Client: What is the starting design, and how does it sit?

The target, a PPC domain-containing protein: MKRYSLVSPSLGPDMEWTRSGDDVFVRLDPGEEIHATLQLLADEIGFDAAAITSGIGRTRNSTYGYMDDNHRYHRVTLDGGSELVTLQGNLARRESGEAFTHLHATFSDDDLKPHAGHMFSATVHVVAEIHLRLLTEAIMTRCPLENSEFVALKFD

The starting minibinder: GKELTAEEKEEQKEARKELMEEYREFRRQARRFKIDNPEDEPIIEELKALIAKYWKILRNKDLSAKEYEKAIEELRKLKAAVEEFMEKQQQ

Predicted complex (target, then binder):
């Protein structure tokens, strides 16, 4: 059982969450990586499909990018901290049953310049507060495509 | 696939939903097993394979209600066996 902690003198890297119906809010703590932690949350709560509708906080060394015309990803890392201004996407399952998150984000650097794209990783520096809307009866599967780094979303 | 009546489609939908609930319980059980028994790699791998198997069954929208119900019965037996194993490890 995860402990709810409102204030701690030493920050533990344990996420905490609450659920109301099909709405989940999760707080990620320093050192937690967003993709990995949302995937862990899916297994802890026991859902297989969700929309990530919002996320805000402050991350560090966030890696984002885009897919080129040859279906290859290009990545850039923002060194140091940035504000997490938007986070959106979905959670589904691979053919193995393992969780898969597809996320796009907007980061604001310390000059308040925006940086946006496909999010490959982002480590929480201060906090991330994320809302998920669960799709408890949907089957969404991530399936690899030939000659592409994109993993396709399919519905059953 | 034979065309299903409206009643048969509803029965299929309900059976698939029930299998999904059983499957989610199984995933939670498998997760508890990994947390409590992280060094039991052969069993952890077997649980992963079973998770993939029943996920594949859930993805198959062409199964009849009876076929989903059979999977439910099998999965219930698996969950009982895993629970029994975990209880013996606590002794």
């Amino acid at each position: 059982m995860k402990r709810y902690s409102l204030v701690s003198p030493s920050l533990g890297p344990d996420m905490e969450w609450t659920r109301s119906g099909d709405d989940v809010f999760v707080r990620l703590d320093p050192g937690e990586e967003i993709h990995a932690t949302l995937q862990l949350l899916a297994d802890e709560i026991g859902f297989d499909a969700a929309a990530i509708t919002s996320g805000i906080g402050r991350t560090r060394n966030s890696t984002y990018g885009y897919m080129d015309d040859n279906h290859r990803y290009h990545r850039v890392t923002l060194d140091g901290g940035s504000e997490l201004v938007t986070l959106q996407g979905n959670l589904a399952r691979r053919e193995s049953g393992e969780a898969f998150t597809h996320l796009h984000a907007t980061f604001s650097d310390d000059d308040l310049k925006p940086h946006a794209g496909h999010m490959f990783s982002a480590t929480v520096h201060v906090v991330a507060e994320i809302h998920l809307r669960l799709l408890t009866e949907a089957i969404m599967t991530r399936c690899p495509l030939e000659n592409s780094e994109f993993v396709a979303l399919k519905f059953d | 696939g034979k065309e299903l009546t409206a009643e048969e489609k509803e029965e299929q939908k309900e059976a698939r939903k029930e299998l999904m609930e059983e499957y989610r319980e199984f995933r939670r059980q498998a997760r508890r097993f990994k947390i409590d028994n992280p060094e039991d790699e052969p069993i952890i791998e077997e649980l992963k394979a079973l998770i993939a198997k029943y996920w594949k069954i859930l993805r198959n929208k062409d199964l009849s209600a009876k076929e989903y119900e059979k999977a439910i019965e099998e999965l219930r037996k698996l969950k009982a066996a895993v629970e029994e194993f975990m209880e013996k490890q606590q002794q």

Consultant: Every structure and binding effect here is computed, not measured. The binder's first helix lays Lys17, Arg24, Arg27 and Arg31 against the target's acidic Glu137, Asp48, Asp43 and Glu44, respectively. From its second helix, Ala52, Trp55 and Arg59 meet the target's 93–97 stretch, Ile139, Thr141 and Asp156. Each mutant is compared with the template, the best binder so far.

Client: Hypothetically, would p.Arg16Ala/p.Tyr23Arg/p.Ala52Gly make binding worse or better?

Consultant: Far worse, by prediction, with no reliable pose. Binder Arg16 and Tyr23 only graze the target, while Ala52 rests on target Ser96. Glycine may loosen the second helix, but the mutations' effects cannot be separated.

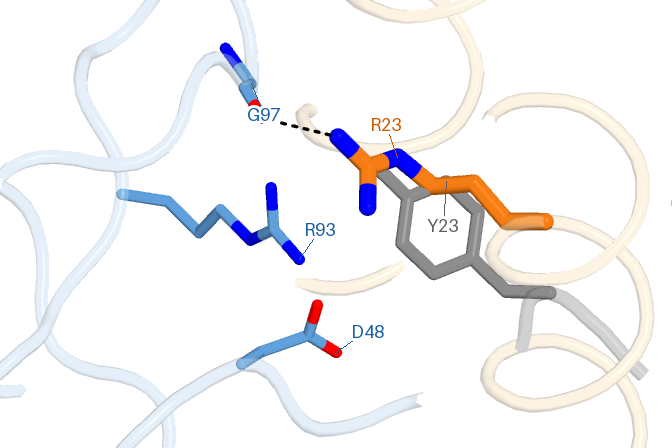
p.Tyr23Arg near target Asp48, Arg93 and Gly97, with the old side chain gray, the new orange and the target blue. Dashes in these pictures mark polar contacts in a single prediction; the text follows the consensus of the predictions, so the two can differ.

Client: What is the expected affinity change for p.Arg24Lys?

Consultant: A predicted decrease, with an uncertain pose. Binder Arg24 forms a salt bridge with target Asp48 and hydrogen-bonds to the Thr136 backbone. Lysine keeps the charge but probably cannot span both as arginine's forked guanidinium does.

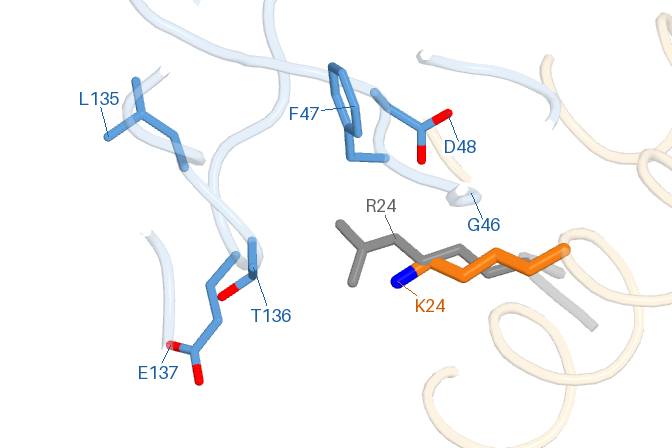
p.Arg24Lys near target Gly46, Asp48 and Thr136.

Client: Evaluate the effect of p.Ala52Tyr on affinity.

Consultant: Predicted affinity falls sharply, and no dependable pose emerges. Binder Ala52 lies against the target's Ser96 loop, which probably leaves no room for a ring.

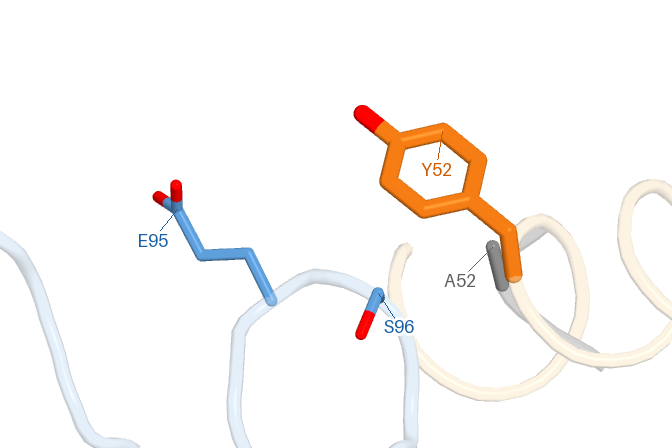
p.Ala52Tyr beside target Glu95 and Ser96.

Client: Could you assess whether p.Arg24Tyr/p.Ile51Lys/p.Ala52His makes a better or worse binder?

Consultant: A far worse one, as modelled, with no convincing placement. It removes the arginine that pairs with target Asp48, and puts both a charge and a ring near target Ser96. Any of these could contribute.

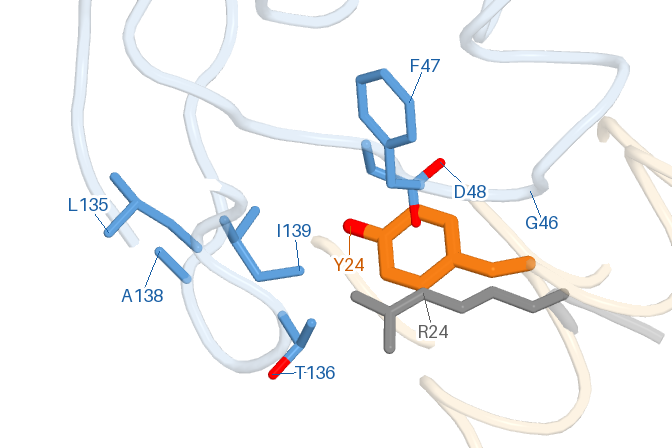
p.Arg24Tyr, overlaid on the template's pose, near target Gly46, Asp48 and Thr136.

Client: Would p.Gln29Met/p.Trp55Phe weaken or strengthen binding?

Consultant: Strengthen it greatly, the prediction says, so this becomes the template. Binder Phe55 keeps tryptophan's packing on target Arg93, Glu95, Gly97 and Ile139, but gives up Asp48 and a hydrogen bond to the Arg94 backbone. Binder Arg27 now pairs with Asp48, so the smaller ring may make room for it. Binder position 29 has no steady contact either way, though it may share the credit.

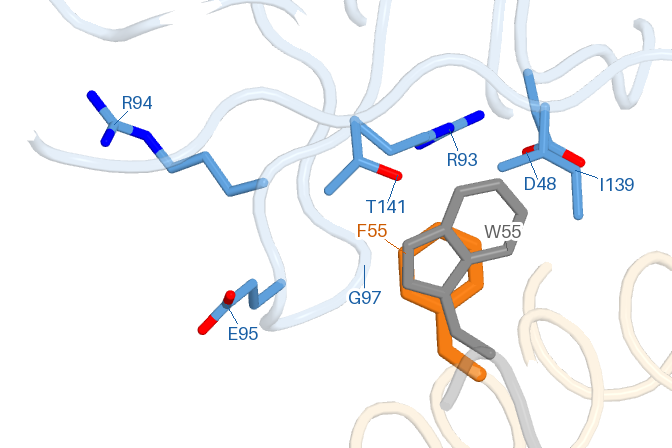
p.Trp55Phe among target Asp48, Arg93, Glu95 and Ile139.

Client: What affinity change is expected for p.Arg27Met/p.Ile35Val/p.Arg59Gln?

Consultant: A large computed decrease, with no trustworthy pose. Binder Arg27 and Arg59 pair with target Asp48 and Asp156, and neutral replacements cannot keep those salt bridges. Valine also shortens the side chain touching target Leu11.

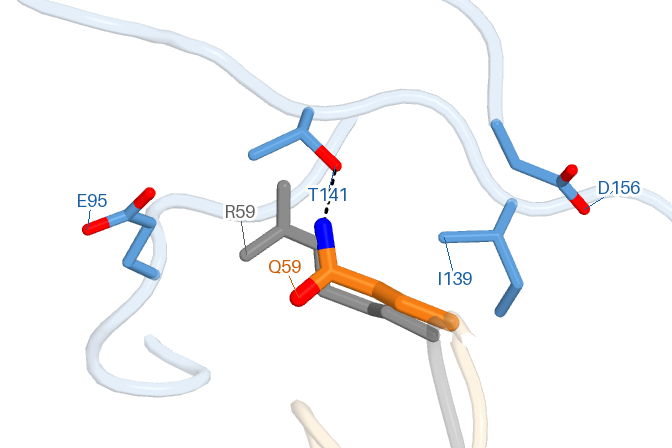
p.Arg59Gln near target Glu95, Thr141 and Asp156.

Client: How does p.Asp36Ala affect affinity?

Consultant: Predicted affinity increases, and the mutation joins the template. Neither residue holds a steady target contact, though binder Arg32 gains a salt bridge to target Glu44. Alanine may steady the helix, or removing a negative charge may suit this acidic surface.

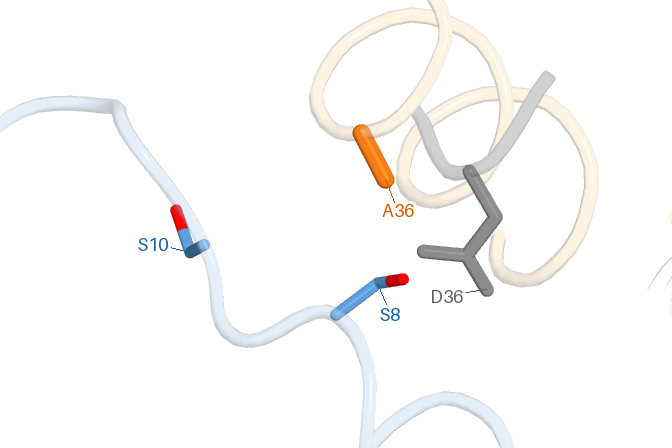
p.Asp36Ala near target Ser8 and Ser10.

Client: Is p.Arg31Val/p.Arg32Ala/p.Glu87Lys a better or worse binder?

Consultant: Better, as computed, and all three carry forward. Both binder arginines give up salt bridges to target Glu44. Val31 keeps contact with target Asp43 and trades Leu40 for Leu11, which Ala32 grazes. Nonpolar packing may suit this edge, but Lys87, away from the interface, could also contribute.

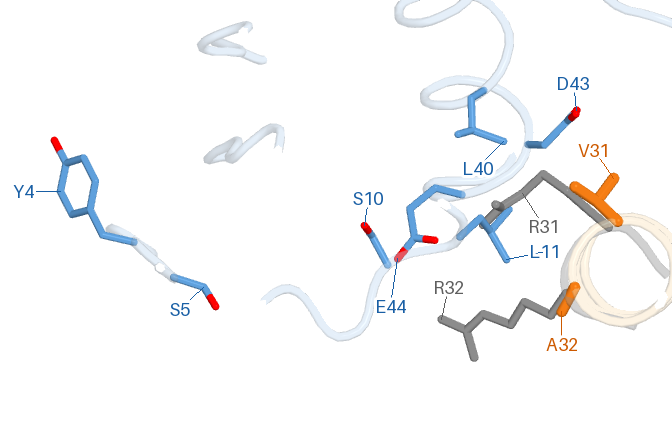
p.Arg31Val/p.Arg32Ala near target Leu11, Asp43 and Glu44.

Client: Hypothetically, would p.Tyr23Arg/p.Arg27Met/p.Ile51Val help or hurt binding?

Consultant: Hurt it badly, by prediction. Binder Met27 still touches target Arg93 but loses the salt bridges to Asp43 and Asp48. Binder Arg23 picks up Asp48, though close to the like charge of Arg93. The pose shifts, and binder Val51 and Ala52 are off target Ser96. Moving the charge one helical turn apparently does not compensate.

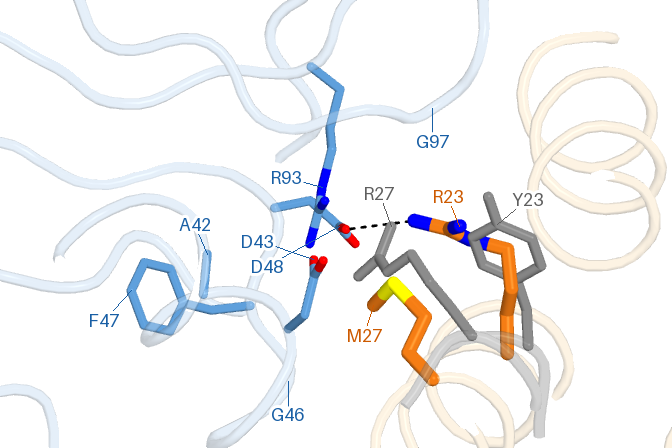
p.Tyr23Arg/p.Arg27Met near target Asp43, Asp48 and Arg93.

Client: What is the expected affinity change for p.Arg24Gln?

Consultant: A steep predicted decrease. Binder Gln24 hydrogen-bonds to target Asp48 and the Gly46 backbone, but the salt bridge and the bond to Thr136 disappear. Together with the lysine result, this suggests the site needs both arginine's charge and its shape.

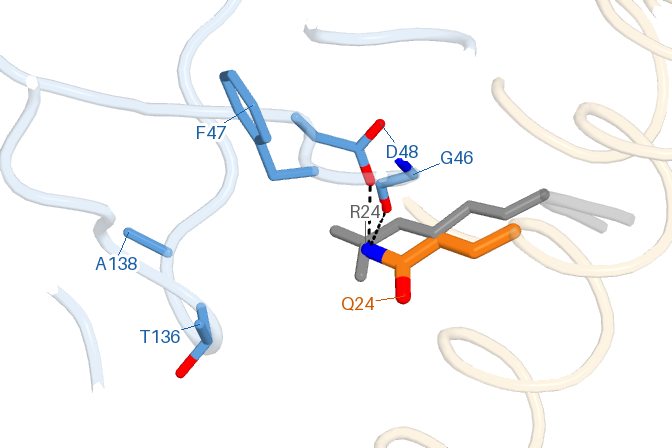
p.Arg24Gln near target Gly46, Asp48 and Thr136.

Client: Evaluate p.Arg27Lys/p.Arg28His/p.Ile35Val.

Consultant: Modelled affinity drops greatly, and the placement is unreliable. In the template, binder Arg27 bridges target Asp43 and Asp48, Arg28 holds Glu44, and Ile35 touches Leu11. Lysine may fail to serve both aspartates, but it is not tested alone.

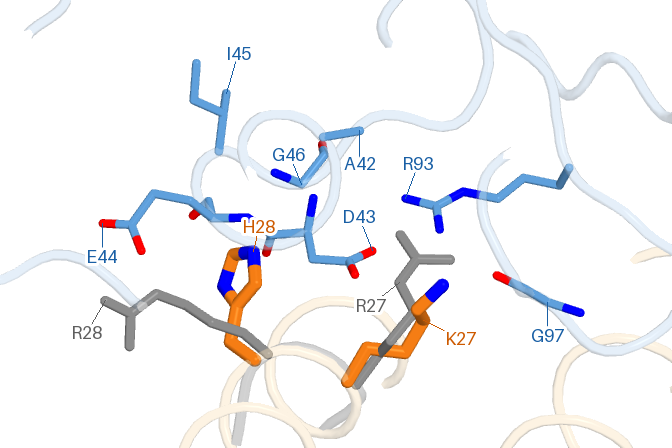
p.Arg27Lys/p.Arg28His, overlaid on the template's pose, near target Asp43, Glu44 and Arg93.

Client: Could you assess whether p.Arg28Ala makes a better or worse binder?

Consultant: Neither; it is predicted to stay comparable, and the template stands. Binder Arg28 packs against target Leu11 and bonds to Glu44's side chain and backbone, whereas alanine merely brushes Leu6 and Asp43. Those arginine contacts evidently add little overall.

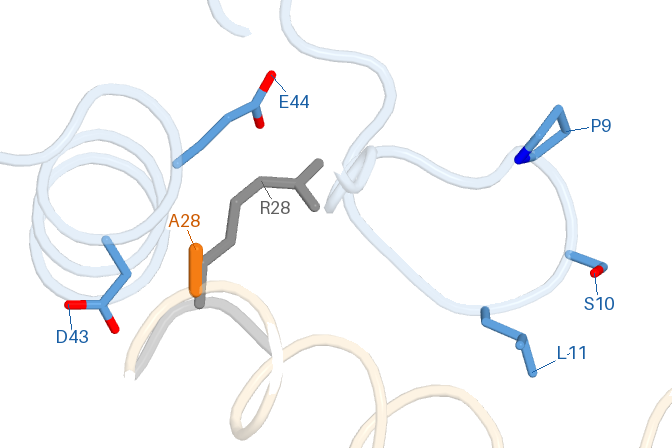
p.Arg28Ala near target Leu11, Asp43 and Glu44.

Client: Would p.Arg28Gly/p.Ile35Leu/p.Phe55Tyr make binding worse or better?

Consultant: Far worse, in the prediction. Binder Leu35 still meets target Leu11, and Tyr55 keeps most ring contacts while hydrogen-bonding to target Thr141. Gly28 loses target Glu44, but so does the tolerated alanine. The contacts explain little; glycine may destabilize the helix, or burying the hydroxyl may be costly.

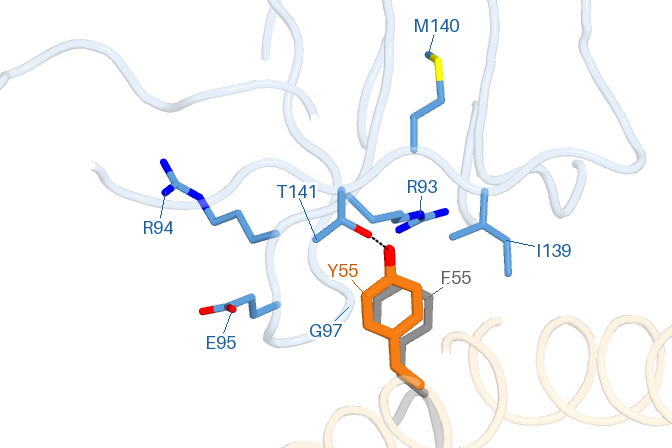
p.Phe55Tyr among target Arg93, Ile139 and Thr141.

Client: What change in affinity is expected for p.Ala52Ser/p.Phe55His?

Consultant: A computed decrease. Binder Ser52 still rests on target Ser96, but His55 loses target Ile139 and Thr141. A smaller, more polar ring probably covers that patch poorly, although serine may contribute.

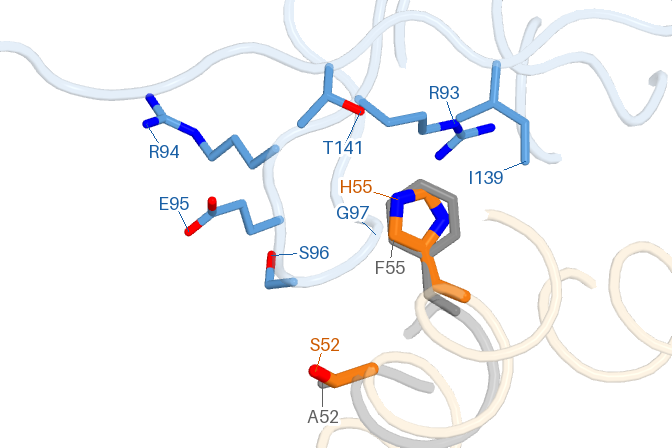
p.Ala52Ser/p.Phe55His near target Ser96, Ile139 and Thr141.

Client: Evaluate the effect of p.Arg28Asn/p.Lys48Tyr/p.Leu58Tyr.

Consultant: Predicted affinity decreases greatly, leaving no credible pose. Binder Lys48 has no steady contact and Arg28 appears dispensable, so tyrosine may be too bulky where Leu58 meets target Ile139. Asparagine is also a poor helix former.

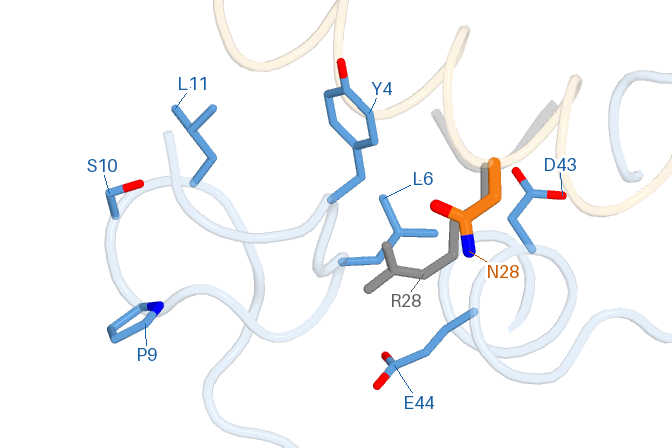
p.Arg28Asn near target Leu11, Asp43 and Glu44.

Client: Does p.Lys17Pro give a better or worse binder?

Consultant: Neither, as modelled, so it is not kept. The binder loses its salt bridge to target Glu137, which seems expendable. Proline usually disrupts helices, and the contacts do not explain its tolerance here.

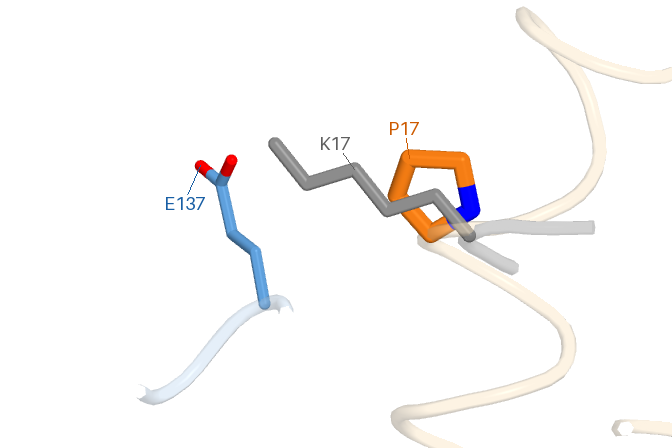
p.Lys17Pro near target Glu137.

Client: Hypothetically, would p.Leu58Ile/p.Arg59Leu weaken or strengthen binding?

Consultant: Weaken it, by prediction. Binder Ile58 only skims target Ile139. Leu59 keeps packing on Ile139 and Thr141 but loses the salt bridge to target Asp156, which binder Arg16 takes up. Either looser packing or the displaced charge could be responsible.

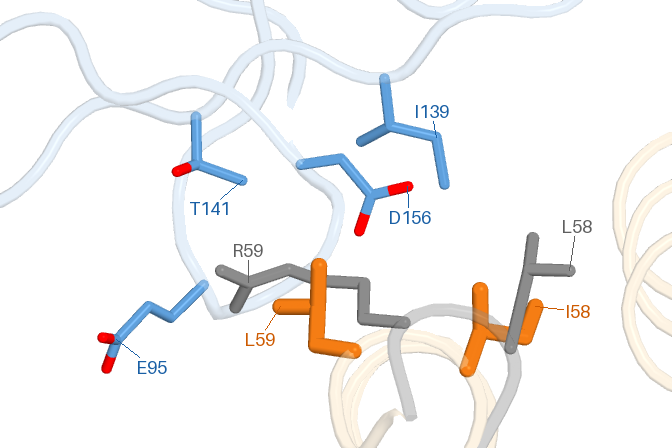
p.Leu58Ile/p.Arg59Leu near target Ile139, Thr141 and Asp156.

Client: Which design is best overall?

Consultant: The one carrying p.Gln29Met/p.Arg31Val/p.Arg32Ala/p.Asp36Ala/p.Trp55Phe/p.Glu87Lys. It is predicted to bind far better than the start, with a confidently modelled interface.

Its sequence: GKELTAEEKEEQKEARKELMEEYREFRRMAVAFKIANPEDEPIIEELKALIAKYFKILRNKDLSAKEYEKAIEELRKLKAAVEEFMKKQQQ

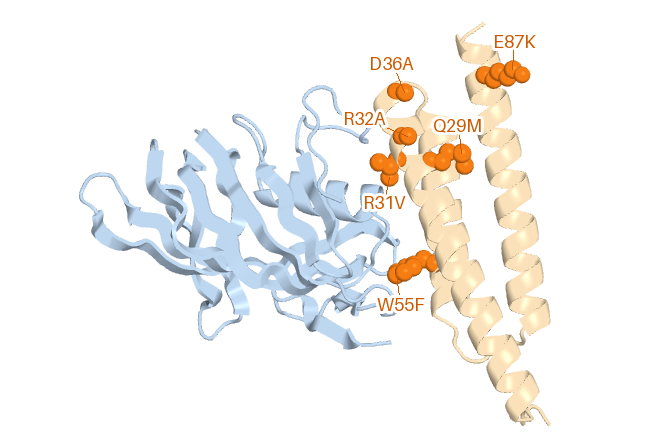
The final complex, with the target pale blue, the binder pale orange and the changed side chains as orange spheres.

Client: What does this target want from a binder?

Consultant: The predictions favor arginine at binder position 24, reaching target Asp48 and the Thr136 backbone, and a small residue such as alanine at 52, against target Ser96. Less directly, from combined mutations, they favor Arg27 between target Asp43 and Asp48, Phe55 across target Arg93 and Ile139, Leu58 on target Ile139, and Arg59 at target Asp156. Nonpolar Val31 and Ile35 appear to suit target Leu11, and alanine beats aspartate at 36.

They disfavor replacing Arg24, even with lysine, and adding bulk at 52. Polar rings at 55 and glycines within the helices are suspect, though never isolated. The salt bridges from binder Lys17 and Arg28 each look optional, so where a charge sits seems to matter more than how many pairs it adds.